# A minibinder against a probable branched-chain-amino-acid aminotransferase

The target, a probable branched-chain-amino-acid aminotransferase from Pseudomonadota: MPLNPRHGGSVANKEQLERGLRVAVSETVRIPPKSVDPNIKNYHWLDLVKGLFDAYDSDAETALIMDIHGNIAEGPGFNVFTVKDGKLKTPAFGVLSGITRQTVFDLCKETGLSVSAADLSRDELMQADEVFITSTAGGIMPVTQVDGRNIGDGKVGSLTRRLTDLYWQKHTDPAWSTAIAYP

The starting binder, 66 residues in three helices: SDDWIREMFRMLEEVIEAFERGDEDSEELLERLIQYFRESRDQFHNKQIFDQVMELLEKMREEFRN

Structure prediction before any mutation:
């Protein structure tokens, strides 16, 4: 039985990163950020727990939850990005702005890629060319299936691969294990 | 049996409602949920979902201690 380490959490393995992650979208609604800082953690975690548990009987590796307006918000410990027609988008409303999320913005600025923080509907997520999630533990992790349906052609996208390479070049991942051999 | 899934959903909803109301027994209900979830570990076929739920529940418990 593998241990369940508190600090490491689940990190996508090589097979998952090559295939791309499977994500479920829960209808669970984020606790609204009334005029209160959305970084107040206690009630955030209950909505994320419910979102994950909604996916208990699926092959999804994690889950996204919705905001009060029915748009995509975030998942447990990660933010989500879409790529559509070469433009990146990530939800702005009621999300925790993670460090890795900010790094993607910085990389886009350095390389001339378009990125914005704006509302992301479920339909926009499903129609994206590429999807990836960002976390401190996992960096940039591709998503190729949402609610059992392929994103794009169901393969890890080229812009996602490019950003992943740039991310690890900038952050000097331990050991050479992050040198990705592209076909 | 599949009754354990229904009980988990019931317990989770109970914890959520207690937190939304600010009930004084919220921490006790969270502890019961965590224990029931741990006892059900071997019945989960989606271990990645289980591990993430446990991680969040443990973090919530740590927040109560602060």
């Amino acid at each position: 039985m593998p241990l369940n380490p508190r600090h490491g959490g689940s990190v996508a393995n090589k097979e998952q990163l090559e295939r791309g992650l499977r994500v479920a979208v829960s209808e669970t609604v984020r606790i609204p950020p009334k005029s209160v800082d959305p970084n107040i953690k206690n009630y955030h975690w209950l909505d994320l727990v419910k979102g994950l548990f909604d996916a208990y009987d699926s092959d999804a590796e994690t889950a996204l939850i919705m905001d009060i307006h029915g748009n995509i918000a975030e998942g447990p410990g990660f933010n989500v990005f879409t790529v559509k027609d070469g433009k990146l988008k990530t939800p702005a409303f009621g999300v925790l702005s993670g460090i890795t999320r900010q790094t993607v913005f910085d990389l886009c600025k350095e390389t001339g890629l378009s990125v914005s923080a704006a509302d992301l509907s479920r339909d926009e997520l499903m129609q994206a060319d590429e999807v990836f999630i960002t976390s401190t533990a996992g960096g940039i992790m591709p998503v190729t299936q949402v609610d059992g349906r392929n994103i794009g052609d169901g393969k890890v996208g080229s812009l996602t691969r490019r950003l992943t390479d740039l991310y690890w070049q900038k952050h000097t991942d331990p050991a050479w294990s992050t040198a990705i051999a592209y076909p | 049996s599949d009754d354990w899934i229904r009980e988990m959903f019931r317990m989770l909803e109970e914890v959520i409602e207690a937190f939304e109301r600010g009930d004084e027994d919220s921490e006790e209900l969270l502890e019961r949920l965590i224990q029931y979830f741990r006892e059900s570990r071997d019945q989960f076929h989606n271990k990645q979902i289980f591990d993430q739920v446990m991680e969040l529940l443990e973090k919530m418990r740590e927040e109560f201690r602060n």

The site centred on a target helix running from N42 to D57. It presented a hydrophobic face of W45, L46, V49, L52, F53 and Y56, flanked by the charges of D47, K50, D54 and D57, and led into a loop carrying A60, E61 and T62. All structures and changes in binding described here were computed, not measured. Each round made substitutions in the template, the best design up to that point.

## Around the target's F53 and the adjoining loop

By the model's reckoning, the first variant, M8Y/Q52S, was a weaker binder than the starting template. Tyrosine lay against the target's F53 as methionine had. On helix 3, serine kept Q52's contact with the target's L52 but lost its hydrogen bonds to T62 and the E61 backbone. The shorter reach was the likelier cause.

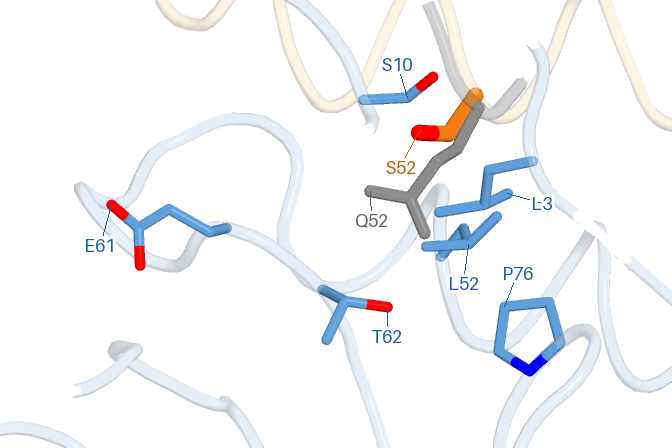
Q52S near the target's L52, E61 and T62, with the old side chain gray, the new one orange and target residues blue. Dashes in these pictures mark polar contacts in a single prediction; the text goes by what most predictions agree on, which may be fewer bonds.

Predicted affinity went up with F9R/L12A, which became the template. Both helix 1 residues had rested on the target's F53. Arginine kept that contact, hydrogen-bonded to the F53 backbone and formed salt bridges with D54 and D57, while alanine gave up leucine's contacts with V49 and F53. Arginine plausibly suited a spot where an aromatic ring adjoined two carboxylates, though the substitutions were not tested separately.

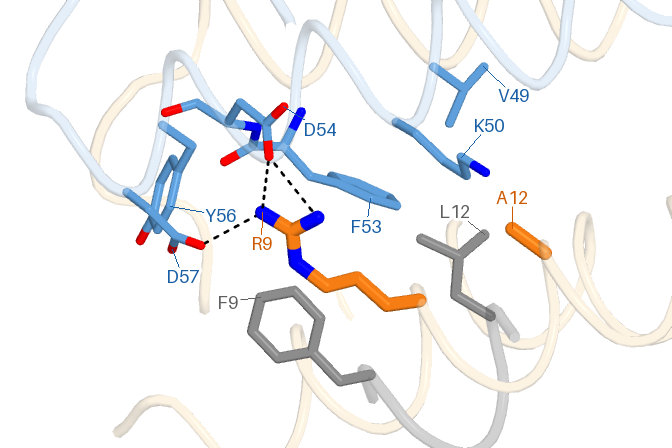
F9R/L12A beside the target's V49, F53, D54 and D57.

When E13K/F44Y was introduced, modelled binding declined steeply. The binder's E13 had formed a salt bridge with the target's K50; lysine brought a like charge and made no lasting contact. The binder's R9 also lost its bridge to D54. In the loop, tyrosine met the target's Y56 just as phenylalanine had, leaving the charge reversal as the main suspect.

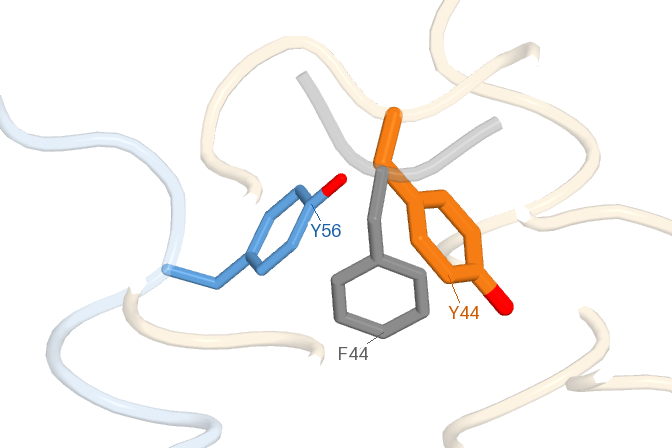
F44Y next to the target's Y56.

The computed affinity of F44Y/Q48S/E63K sank below the template's. Y44 again kept its contact. Serine traded Q48's hydrogen bond to the target's Q16 for one to the E61 backbone, and lysine stayed against the target's W45 without E63's hydrogen bond. Any of the three might have contributed, but the milder loss hinted that F44Y alone did not account for the previous round.

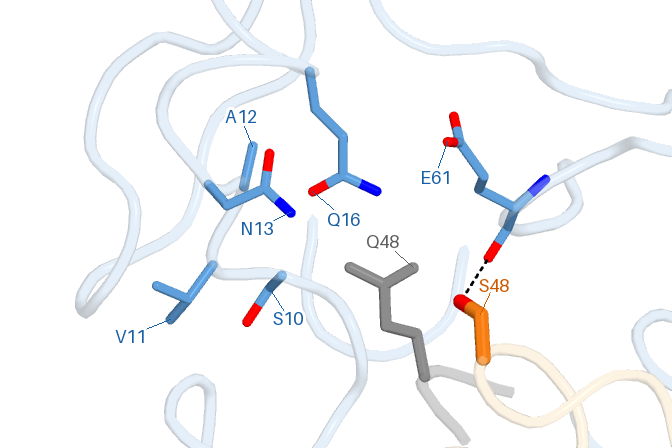
Q48S near the target's Q16 and E61.

M8L/E63A produced a predicted gain and was carried forward. Leucine took over methionine's contact with the target's F53, and alanine still touched W45, though the hydrogen bond was gone. The contacts did not explain the gain. Both residues favor helices, and the glutamate's hydrogen bond was evidently dispensable in this pairing.

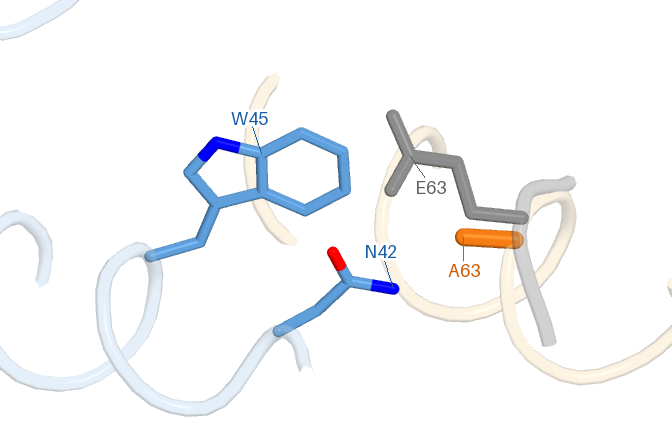
E63A beside the target's N42 and W45.

With R9A/E55A, the template was expected to remain the better binder. Position 55 had no persistent target contact before or after. Alanine at 9, however, only grazed the target, losing both salt bridges, the backbone hydrogen bond and the packing against F53. That supported the inference that arginine contributed to the interface.

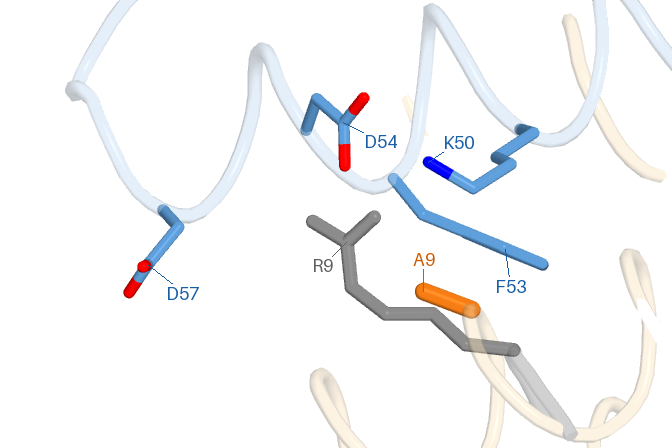
R9A facing the target's K50, F53, D54 and D57.

## Along the hydrophobic face and its margins

The model rated Q52D/V53L a much weaker binder than the template. Leucine touched the same target residues as valine: V49, L52 and F53. Aspartate, like serine earlier, lost the hydrogen bonds to T62 and the E61 backbone. Two shorter replacements now pointed to the value of glutamine's reach, although crowding by leucine could have added to this loss.

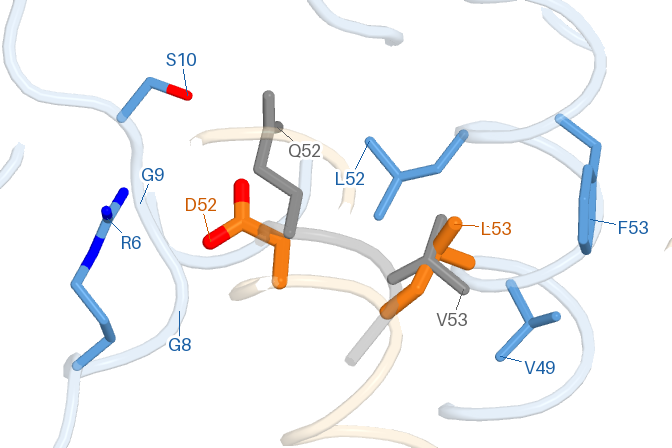
Q52D/V53L against the target's V49, L52 and F53.

Predicted affinity for L8H/A63L fell sharply. Histidine still met the target's F53 and leucine still met W45, while the binder's W4 and V53 lost contacts with the target's Y56 and F53, respectively. A polar ring may have suited the hydrophobic patch poorly, but the contacts did not single out either substitution.

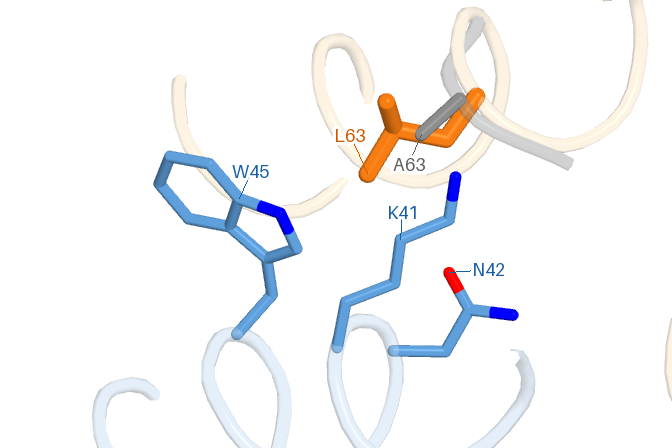
A63L near the target's K41, N42 and W45.

On introducing I16D/L56F, computed binding declined markedly. The binder's I16 had lain against the target's Y43 and L46. Aspartate kept those contacts and gained a salt bridge to K50, but placed its charge close to D47. Phenylalanine retained leucine's partners on the target, W45, L48, V49 and P76. Repulsion, a partly buried charge or the larger ring could each have outweighed the new bridge.

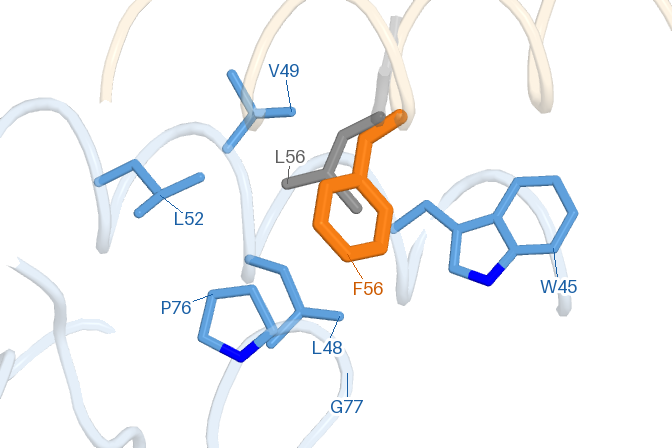
L56F among the target's W45, L48, V49 and P76.

The modelled affinity of E13Q/Q48F dropped far below the template's. Glutamine at 13 lost the salt bridge to the target's K50. Phenylalanine at 48 exchanged hydrogen bonds to the target's Q16 and V11 backbone for packing against S10, V11, A12 and E61. Both substitutions removed specific polar pairings, and the added nonpolar contact apparently did not compensate.

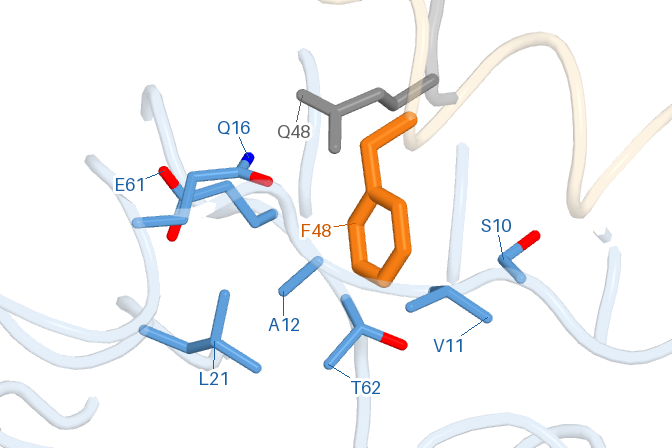
Q48F near the target's S10, V11, A12, Q16 and E61.

## The two ends of the target helix

V15T/H45R/M60G produced essentially no net change in predicted binding, and the template stayed. Threonine kept valine's contact with the target's L46. Where histidine had only brushed the target's Y56, arginine packed against it, hydrogen-bonded to it and bridged to D59. Glycine gave up methionine's packing on W45 and L46. A gain at one end may have cancelled a loss at the other.

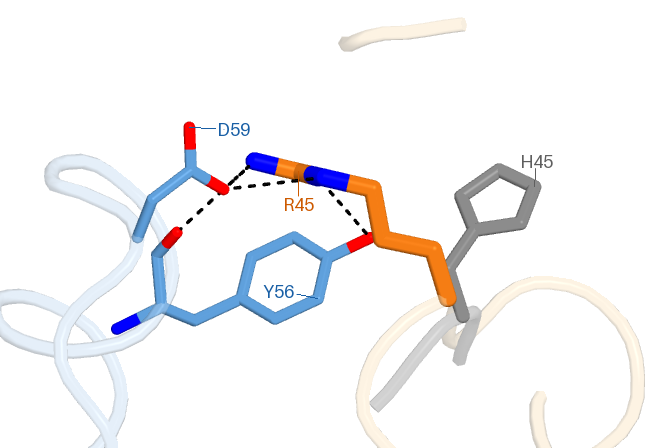
H45R beside the target's Y56 and D59.

The E55D/L57I/M60N variant was predicted to outperform the template and replaced it. Position 55 still made no steady contact. Isoleucine at 57 met the target's W45 where leucine had met V49, and asparagine at 60 kept W45 but released L46. On helix 1, I16, F19 and E20 picked up the target's I31, N42 and Y43, respectively, while R9 came away from F53. A subtle reseating may have helped, but no single substitution could be credited.

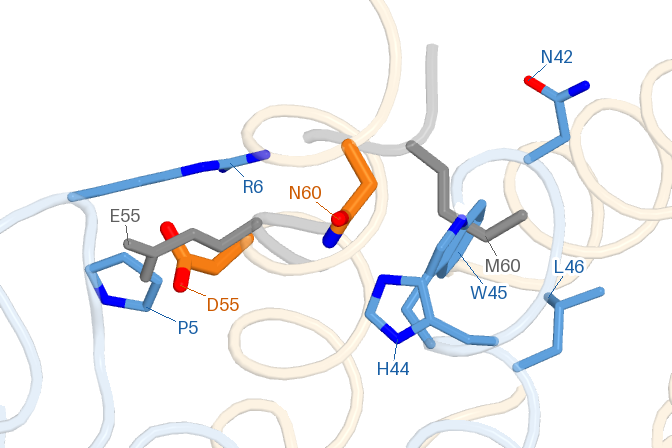
M60N and E55D, with the target's P5, R6, W45 and L46.

## Helix 3 and the patch around the target's Y43

By the model's estimate, Q48F/D55V bound far more weakly than the new template. Phenylalanine again lost the hydrogen bond to the target's Q16, this time settling against the target's A12 and M141, and valine merely skimmed A137. The binder shifted its pose and E13 lost its bridge to the target's K50. Q48F had now featured in two large losses with different companions.

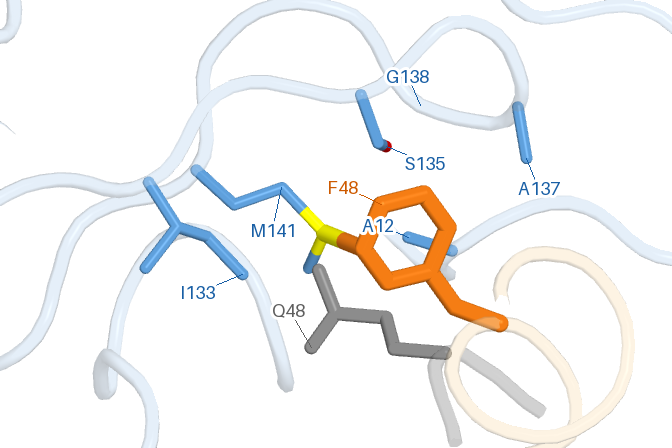
Q48F near the target's A12 and M141, with the old binder laid onto the new pose.

Predicted affinity went down a long way with E20M/L30N/D55T. Methionine lost E20's contact with the target's Y43, and threonine hardly reached the target. On helix 2, L30 had covered the target's W45 and L46, whereas asparagine only grazed W45, leaving a polar group where a hydrophobic one had served.

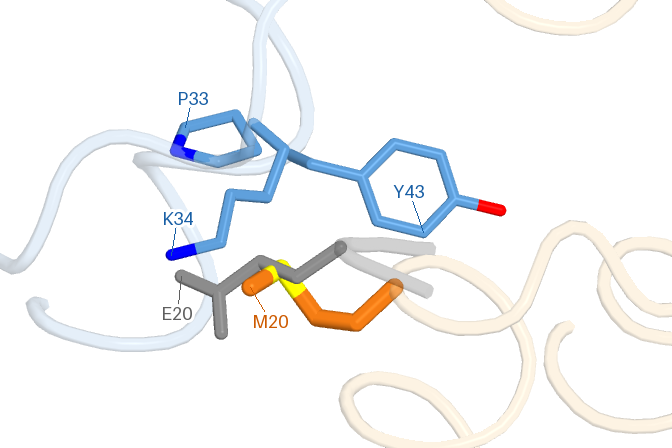
E20M near the target's P33, K34 and Y43.

When only E20M/D55T was introduced, modelled binding held roughly steady, and the template was kept. Methionine now lay against the target's Y43 as glutamate had, and position 55 remained without a stable partner. The comparison isolated L30N as the damaging substitution in the previous round, presumably through lost packing against the target or within the binder's own core.

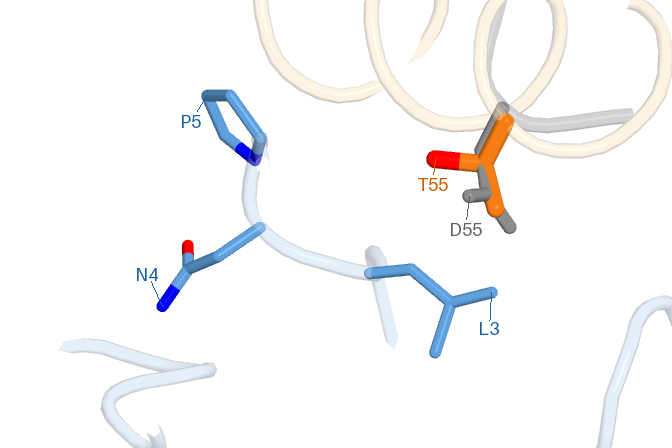
D55T near the target's L3, N4 and P5.

The computed affinity of I16M/Q48V sank well below the template's. Methionine kept the target's Y43 and reached K50, but lost isoleucine's contacts with I31 and L46. Valine could not hydrogen-bond to the target's Q16 and instead met the target's A12, A137 and M141. The pose shifted, breaking the R9 bridge to D54 and the E13 bridge to K50 on the target. This second displacement suggested that Q48 helped hold the binder in register.

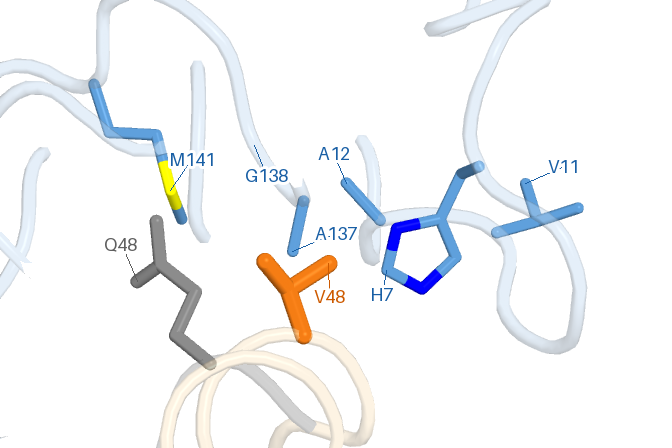
Q48V near the target's A12, A137 and M141, with the old binder laid onto the new pose.

L30M/L33Y left predicted binding about where it was and was not adopted. Methionine preserved L30's contacts with the target's W45 and L46 and added Y43, while tyrosine packed on L46, which L33 had scarcely reached. Position 30 thus seemed to accept another hydrophobic residue, but the extra contact brought no advantage, perhaps because contacts were lost elsewhere.

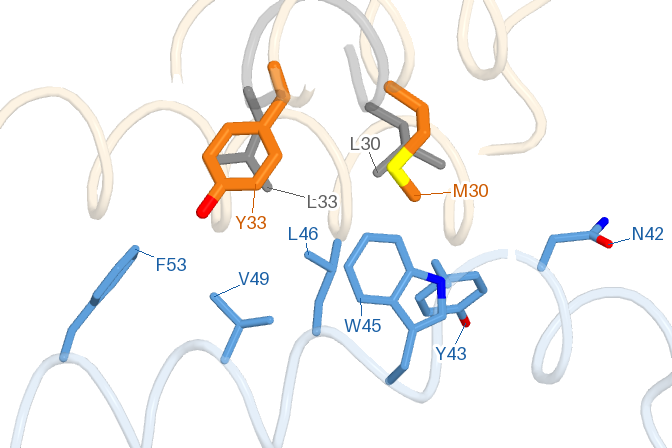
L30M/L33Y beside the target's Y43, W45 and L46.

I16Q/E20M/K59E was expected roughly to match the template, which again stayed. Glutamine at binder position 16 kept isoleucine's contacts with the target's I31, Y43 and L46 and added hydrogen bonds to D47, K50 and the Y43 backbone. M20 remained on Y43, and position 59 had no steady partner either way. A neutral amide avoided aspartate's charge conflict, though its hydrogen bonds may only have repaid the cost of shedding water.

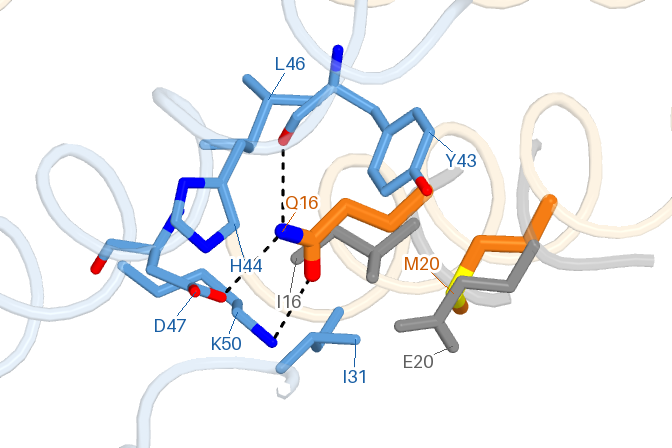
I16Q/E20M among the target's I31, Y43, L46, D47 and K50.

## What the target asks of a binder

The best design carried M8L/F9R/L12A/E55D/L57I/M60N/E63A. It was predicted to bind far better than the start, with a confidently modelled interface.

Its sequence: SDDWIRELRRMAEEVIEAFERGDEDSEELLERLIQYFRESRDQFHNKQIFDQVMDLIEKNREAFRN

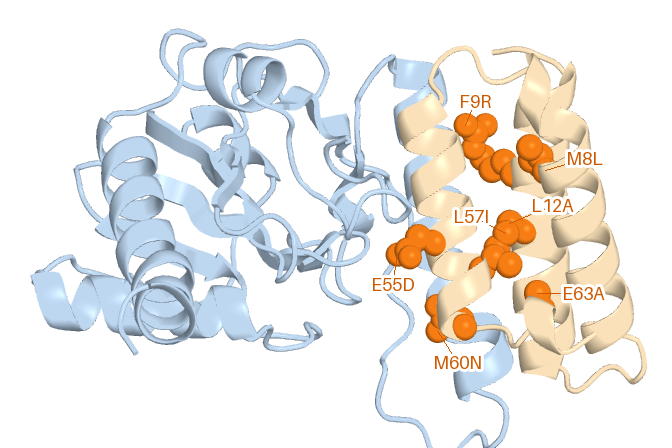
The whole final complex, with the target pale blue, the binder pale orange and side chains that differ from the start as orange spheres.

The predictions favored hydrophobic cover for the target's helix: binder I5, L8 and F37 on F53; F44 and I49 on Y56; V53 and L56 on V49; and L30 and I57 on W45. Position 30 had the clearest requirement, accepting leucine or methionine but not asparagine. Position 16, against the target's Y43 and L46, accommodated isoleucine or glutamine.

Around that face, they favored matched polar partners, although the evidence came from combined substitutions. Arginine at binder position 9 paired with the target's D54 and D57, and glutamate at 13 with K50. Glutamine at 48 reached the target's Q16, and glutamine at 52 reached T62 and the E61 backbone. Every variant that replaced one of these four was predicted to bind worse.

The predictions argued against placing like charges beside the target's K50 or D47, shortening Q52, or making position 48 hydrophobic. Binder positions 20, 55 and 59 appeared more permissive, and extra contacts alone were no guarantee of a predicted gain.